A phenylalanine on a loop of the carboxypeptidase inhibitor from Cucujiformia is the most distinctive residue of the site studied here. Facing it is a helical minibinder of 71 residues. All structures are predicted, and every statement about binding rests on scores computed from their interfaces, not on measurement.

Target sequence: MLPSFVLLFFISSTAFSIESNFYREEPCANVRGYCVLEKECPHSVESSFKQLCRNQMNEGAVCCQNFPTKQLNCLQLHNECKRKSECPDFINLGQKGCKPGDTCCVLVS

Starting binder: QPNFYFGSIQDLASLLMTLAEEAIEKGEKKEAMEVVEDVKESIKENMKESDIYELSMQLVENMKKYLEKLN

Co-folded model of the target and the binder:
């Protein structure tokens, strides 16, 4: 691979995609936030919100309110990946980072 | 008339599951579709500022397609 191509690839990947795969933490969920990297939050994060993803702080997680959920993967949406044949179509969110053959299925309690 | 608002995508999915069961068990496809249309309009009127608006609309459209294919 050419050095120039590798450099462009790194810049493009970090600028346009959600790379974090943090799980739900209740303190953050209680304020309708999502645990993401600070750079992935579309606005600045209040210092009081930076501690709401405590179990994942060492990995860079902060609590981001009003985060666009369309960009979140299945685990970040608090759903589960399951076989397409086991998910009714009307609660099927599509791939959302699940492995081939699986789909993101809304958890129904 | 009911005025729907969903605090989570899972709450909406639970309602849709119930409607699907009613459509299958009782053959009430038309009635289920009418509720789904009411839900869609409520989401459009009440949840445009919600962080789950787009996902909620996606599920409602998936439900409409599901009911339309039900024989």
């Amino acid at each position: 691979m050419l050095p120039s191509f590798v450099l462009l690839f790194f810049i493009s990947s970090t600028a346009f995609s959600i790379e974090s795969n943090f799980y739900r933490e209740e303190p953050c969920a209680n304020v309708r936030g999502y645990c993401v990297l600070e750079k992935e939050c579309p606005h600045s994060v209040e210092s009081s919100f930076k501690q709401l993803c405590r179990n994942q702080m060492n990995e860079g997680a902060v609590c981001c309110q009003n985060f666009p959920t369309k960009q979140l993967n299945c685990l970040q949406l608090h759903n589960e990946c399951k076989r397409k044949s086991e998910c009714p179509d009307f609660i099927n969110l599509g791939q959302k980072g699940c492995k081939p053959g699986d789909t993101c299925c809304v958890l129904v309690s | 008339q009911p005025n729907f608002y969903f605090g989570s995508i899972q709450d909406l999915a639970s309602l849709l599951m119930t409607l699907a069961e009613e459509a299958i068990e009782k053959g009430e496809k038309k009635e289920a579709m009418e509720v789904v249309e009411d839900v869609k309009e409520s989401i459009k009127e009440n949840m445009k500022e919600s962080d789950i608006y787009e996902l909620s609309m996606q599920l409602v459209e998936n439900m409409k397609k599901y009911l339309e294919k039900l024989n």

The binder meets this phenylalanine, target F90, with helices 1 and 3, which also reach target L77, I91, L93 and V106. Each variant makes a replacement in the baseline, the best design so far.

## Variant 1: L16K

Problem: What happens when L16K puts a lysine into binder helix 1?

Solution: Predicted affinity falls sharply. Binder L16 rests against target F90, whereas the lysine variant cannot be placed on the target with confidence. A charged group is probably costly to bury where leucine offered a nonpolar surface.

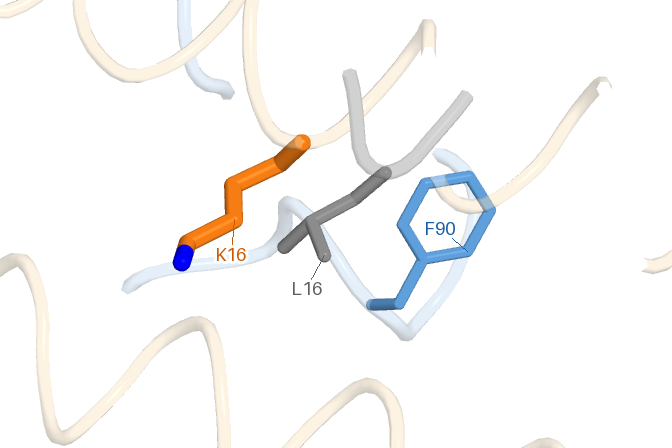
L16K beside target F90, with the old side chain in gray, the new one in orange and the target in blue. The close-ups each come from a single predicted structure, whose polar contacts are dashed; the description keeps to bonds found in a majority of the models.

## Variant 2: K65E

Problem: K65E reverses a charge on binder helix 3. Does it matter?

Solution: The variant scores about level with the baseline and is not kept. Neither lysine nor glutamate makes lasting contact with the target, which probably explains the indifference to charge.

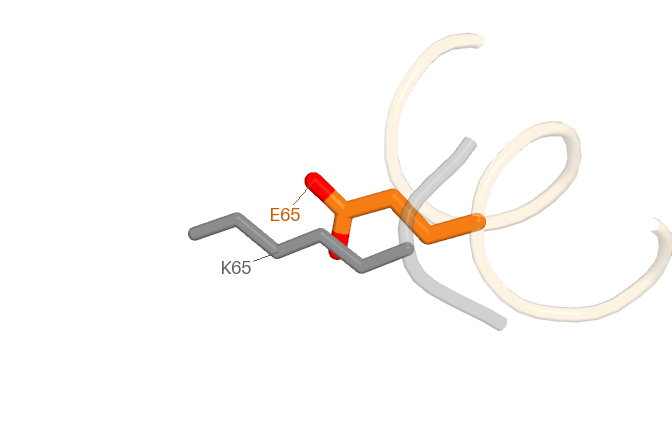
K65E, with no target residue near enough to be drawn.

## Variant 3: D51E

Problem: How does D51E, which lengthens an acidic side chain in a binder loop, compare?

Solution: Predicted affinity hardly moves, and D51 stays. Both residues form a backbone hydrogen bond to target T69, but aspartate leans on T69 and glutamate on target N66. This looks like an even exchange.

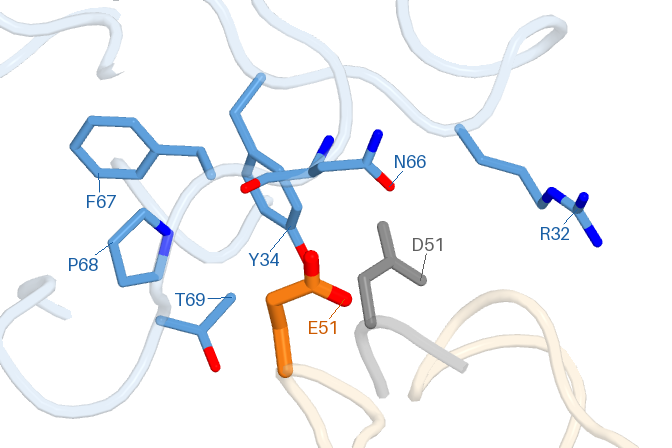
D51E among target R32, Y34, N66, F67, P68 and T69.

## Variant 4: K69R

Problem: What follows from K69R, an exchange of basic residues on binder helix 3?

Solution: The score is essentially unchanged, so lysine remains. Binder K69 has no stable partner on the target, while arginine forms a salt bridge with target D89. Such a pair may gain little over the interactions both charges already have with water.

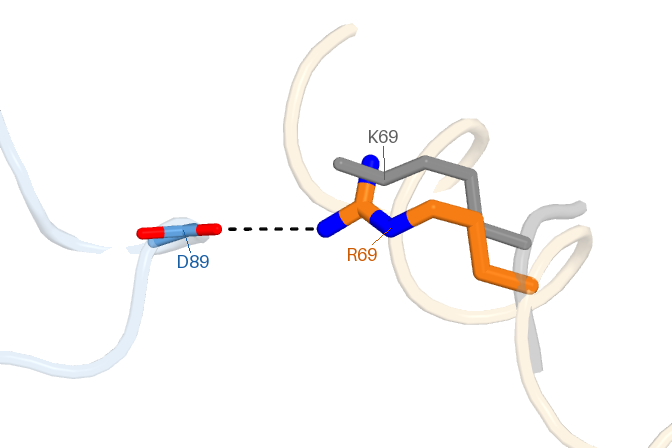
K69R and target D89.

## Variant 5: Y66L

Problem: Y66L trades an aromatic ring on binder helix 3 for leucine. What is the effect?

Solution: The replacement is expected to reduce affinity. Binder Y66 lies against target F90, and with leucine no reliable bound arrangement emerges. Hydrophobicity alone seems insufficient here, and the ring's reach and broad face may be what count.

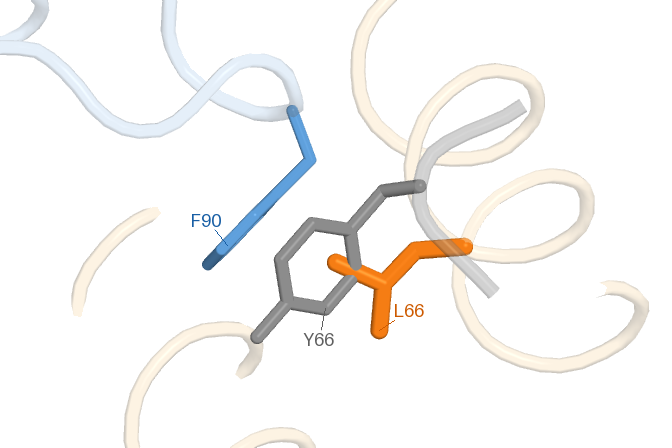
Y66L next to target F90.

## Variant 6: K69I

Problem: How does the design fare when K69I removes a charge from binder helix 3?

Solution: It scores much like the baseline, which is retained. Neither residue engages the target steadily, so this position appears tolerant. Elsewhere, binder Q58 loses its hydrogen bond to the backbone of target L93, at no evident cost.

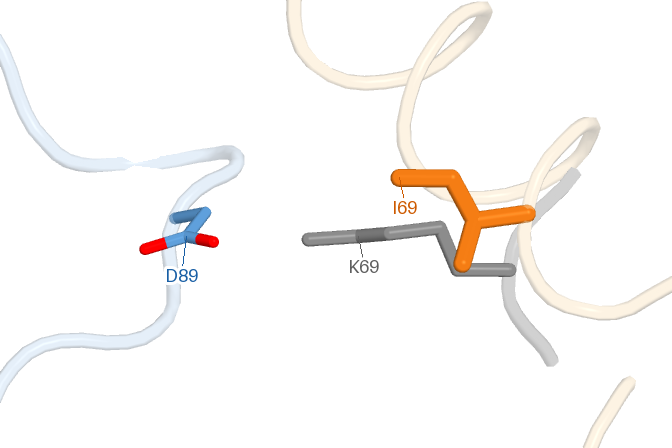
K69I with target D89.

## Variant 7: L16V

Problem: L16V places a smaller hydrophobic residue in binder helix 1. Where does it score?

Solution: It scores below the baseline. Leucine reaches target F90, but the valine variant's placement is uncertain. Taken with L16K, this suggests that the position needs both nonpolar character and enough length to meet the ring.

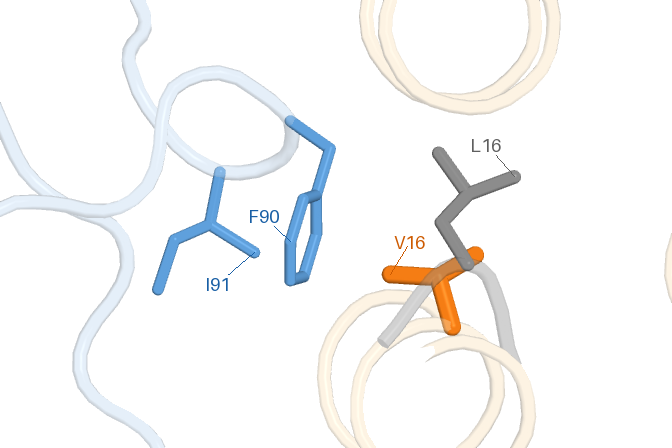
L16V near target F90 and I91.

## Variant 8: L59Y

Problem: What does L59Y, a tyrosine for a leucine on binder helix 3, do?

Solution: This variant is far inferior by the score. Binder L59 nestles among target I91, L93 and V106, and tyrosine yields no trustworthy model of the complex. The larger ring and its hydroxyl probably fit poorly in this aliphatic patch.

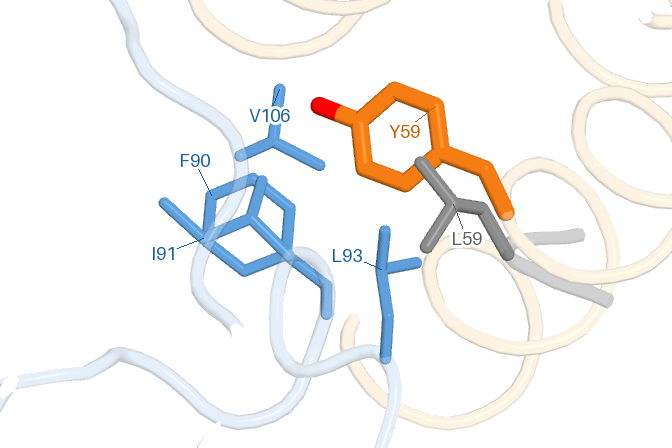
L59Y amid target F90, I91, L93 and V106.

## Variant 9: S14W

Problem: S14W puts tryptophan on binder helix 1. How does predicted affinity respond?

Solution: Predicted affinity falls. Serine only grazes target V108 and S109, whereas tryptophan settles against V108. The contacts do not explain the decline, but they show that closer packing at one spot need not improve a design.

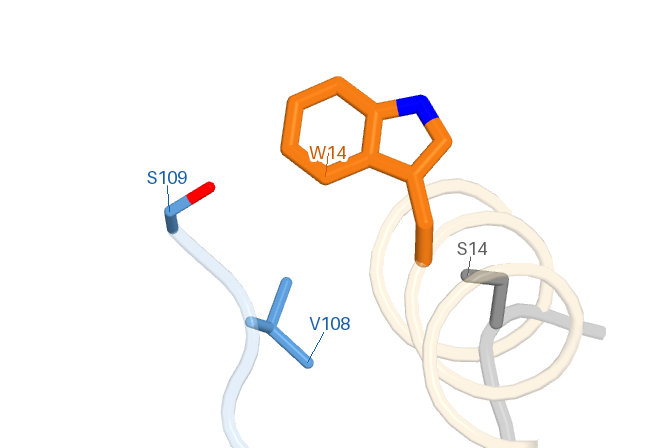
S14W beside target V108 and S109.

## Variant 10: M63I

Problem: What comes of M63I, which puts isoleucine into binder helix 3?

Solution: The variant scores below the baseline. Both side chains touch target F90, but binder A13 loses contact with target I91. Isoleucine branches close to the backbone and may shift the fit in a way that long, flexible methionine does not.

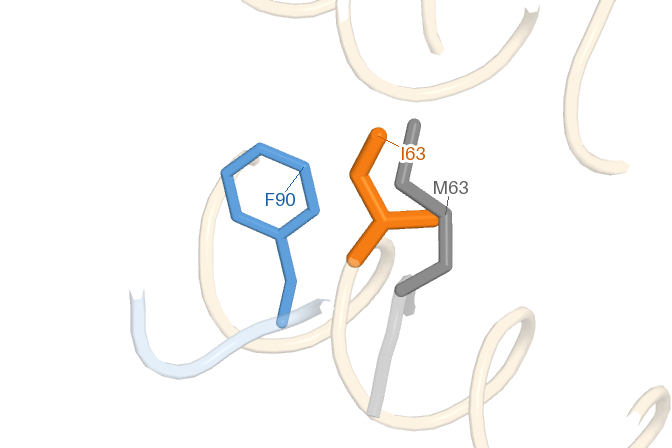
M63I against target F90.

## Variant 11: A13G

Problem: A13G removes a methyl group from binder helix 1. What is the result?

Solution: Predicted affinity rises, and A13G enters the baseline. Alanine sits against target I91 and V106, while glycine merely brushes these and V108. Binder I9 and Q10 also lose contact with target V106, and binder Q58 loses its hydrogen bond to the backbone of target L93. These losses do not account for the gain. Glycine usually destabilizes a helix, though here it might relieve crowding.

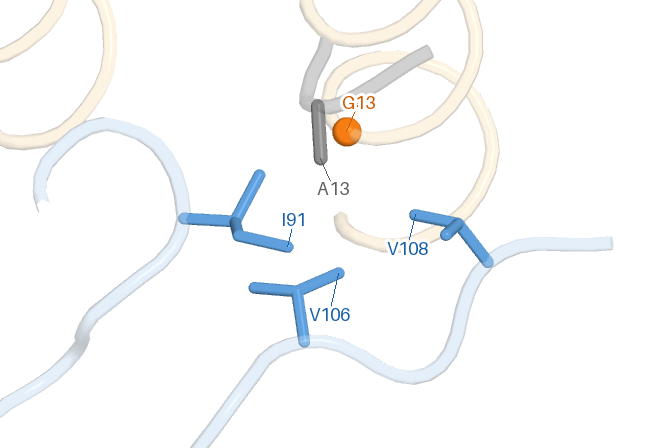
A13G facing target I91, V106 and V108.

## Variant 12: M63V

Problem: With G13 in place, how does M63V on binder helix 3 perform?

Solution: It is inferior by the score. Valine, like methionine, meets target F90, but binder L16 no longer does, while binder D51 gains contact with target T69. As with isoleucine, a shorter, branched residue seems to disturb how helix 1 meets the target.

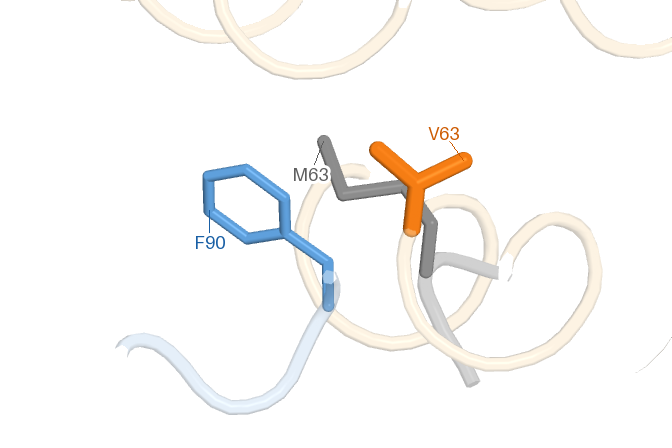
M63V with target F90.

## Variant 13: A20S

Problem: A20S adds a hydroxyl to binder helix 1. Does the score move?

Solution: It holds roughly steady, and alanine is kept. Either residue touches target F90, so a small polar side chain appears acceptable. Binder D51 gains contact with target T69, and binder Q58 and N62 gain hydrogen bonds to the backbone of target L93 and N92, respectively, without a clear benefit.

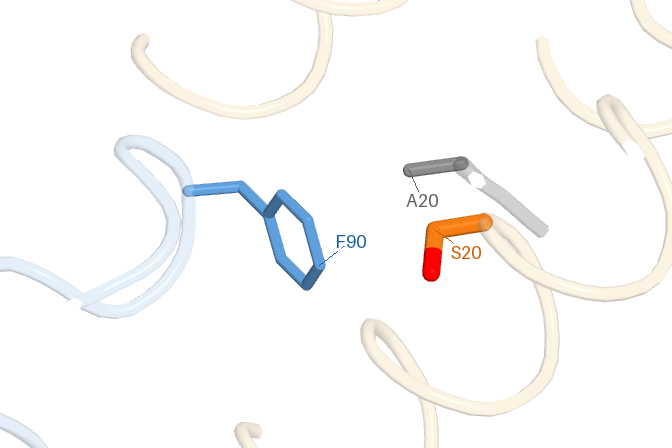
A20S next to target F90.

## Variant 14: Q58E

Problem: What happens when Q58E turns an amide on binder helix 3 into an acid?

Solution: The replacement is expected to enhance affinity and joins A13G in the baseline. Glutamine only skims target N92 and L93, and glutamate has no consistent target contact. Elsewhere, binder Q10 now rests on target L107, and binder D51 touches target T69 and hydrogen bonds to target Y34. Binder N62 gives up a hydrogen bond to the backbone of target D89. The benefit may therefore be indirect, arising from a small change in seating.

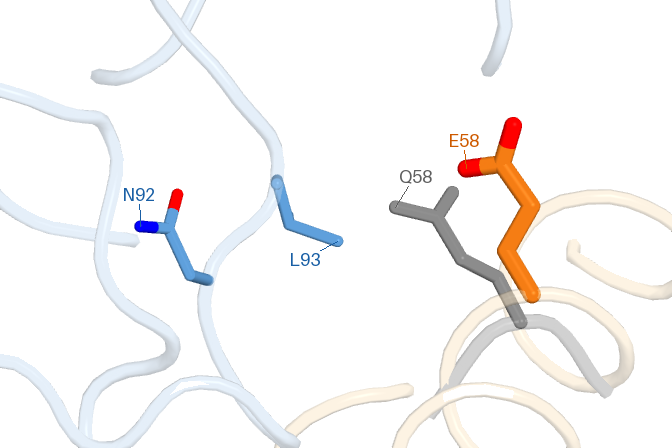
Q58E near target N92 and L93.

## Variant 15: M63V

Problem: How does M63V fare in a binder carrying both G13 and E58?

Solution: Predicted affinity drops. Position 63 still touches target F90, but binder L16 parts from that ring, and binder L55 from target T69. A new contact between binder M17 and target P88 apparently does not compensate.

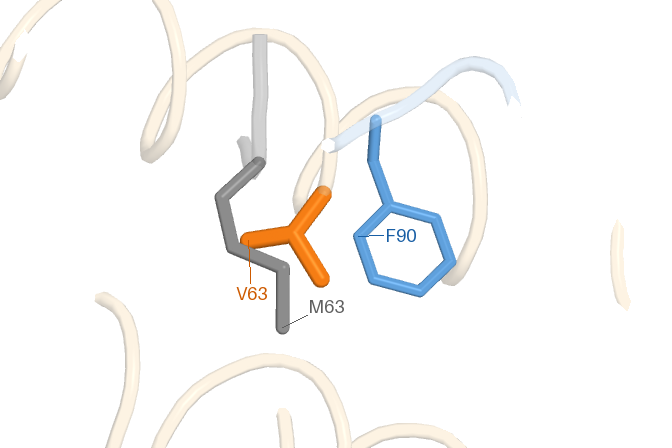
M63V beside target F90.

## Variant 16: N62L

Problem: N62L exchanges asparagine for leucine on binder helix 3. How does it compare?

Solution: It scores above the baseline and is carried forward with A13G and Q58E. Both residues lie against target F90, so the difference is probably chemical. Leucine offers the ring a hydrocarbon surface without the cost of stripping water from an amide, and it also favors a helix more than asparagine does.

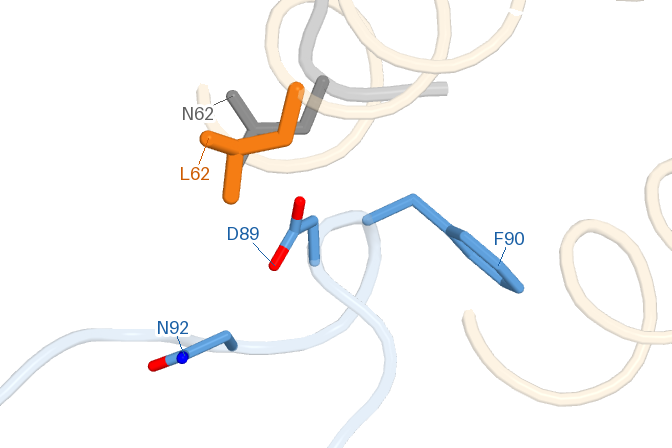
N62L with target D89, F90 and N92.

## Variant 17: M63V

Problem: What does M63V do now that its binder neighbor is L62?

Solution: Predicted affinity falls steeply. Valine keeps the contact with target F90, but binder L16 again loses it, and binder L59 separates from target L93. The recurring loss at L16 suggests that methionine helps hold the surrounding side chains against the target.

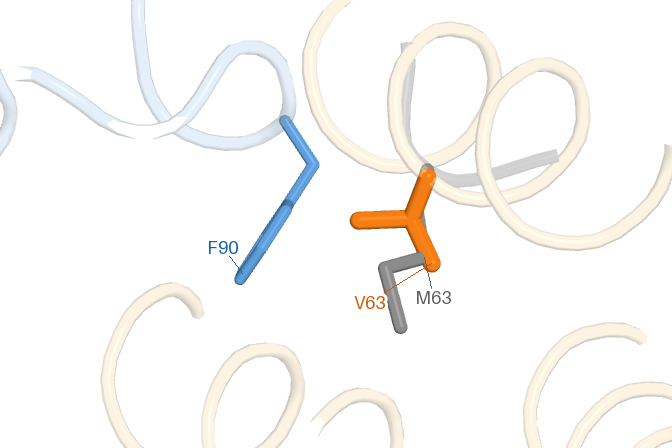
M63V and target F90.

## Variant 18: L55R

Problem: L55R introduces arginine on binder helix 3. What is the outcome?

Solution: The variant scores far below the baseline. Leucine covers target L77 and L93, while arginine keeps only L93 and brings its positive charge close to target K96. Binder D51 loses its hydrogen bond to target Y34 and its packing against T69, and binder E54 leaves target K70. Binder I9 gains contact with target V106, and binder M17 with target I91 and V108, but charge repulsion and the lost interactions probably outweigh these additions.

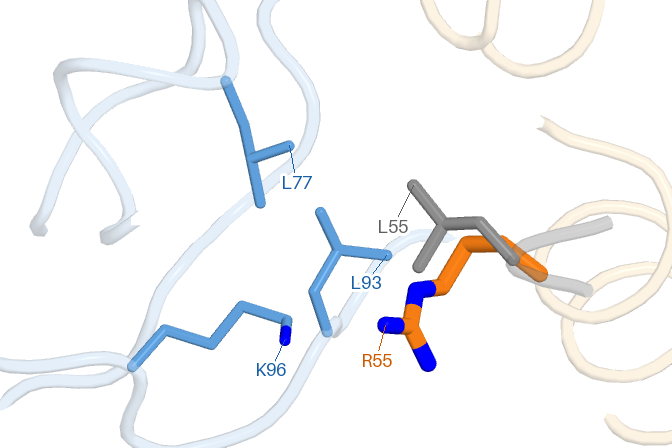
L55R among target L77, L93 and K96.

## What the target favors

The best design is variant 16, A13G/Q58E/N62L. It scores far above the starting binder, and its interface is predicted with confidence.

Final binder: QPNFYFGSIQDLGSLLMTLAEEAIEKGEKKEAMEVVEDVKESIKENMKESDIYELSMELVELMKKYLEKLN

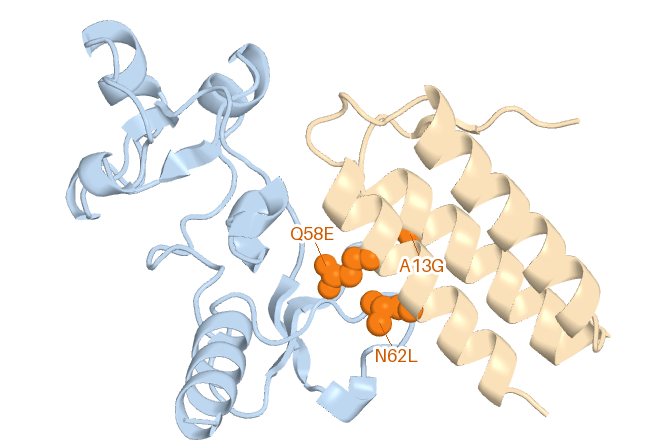
The whole final complex, with the target in pale blue, the binder in pale orange and the replacements A13G/Q58E/N62L as orange spheres.

The predictions favor a nonpolar enclosure for target F90, built from binder L16, M17, A20, L62, M63 and Y66. Among the residues tried, leucine does best at 16 and 62, methionine at 63 and aromatic tyrosine at 66, while position 20 accepts alanine or serine. Beside this cluster, leucines at binder positions 55 and 59 suit the aliphatic surface of target L77, L93 and V106.

Polar residues complete the modelled interface. Binder Q10 hydrogen bonds to target N79 and the backbone of L77 and H78, binder D51 hydrogen bonds to target Y34 and T69, and binder E54 rests against target K70. The scores also prefer glycine at binder position 13 and glutamate at 58, although direct contacts explain neither preference.

The predictions argue against positive charge at binder positions 16 and 55, valine at 16, isoleucine or valine at 63, leucine at 66, and bulky aromatic rings at 14 and 59. An added salt bridge or hydrogen bond does not by itself ensure higher predicted affinity, so a design should first preserve the close hydrophobic fit around target F90 and L93.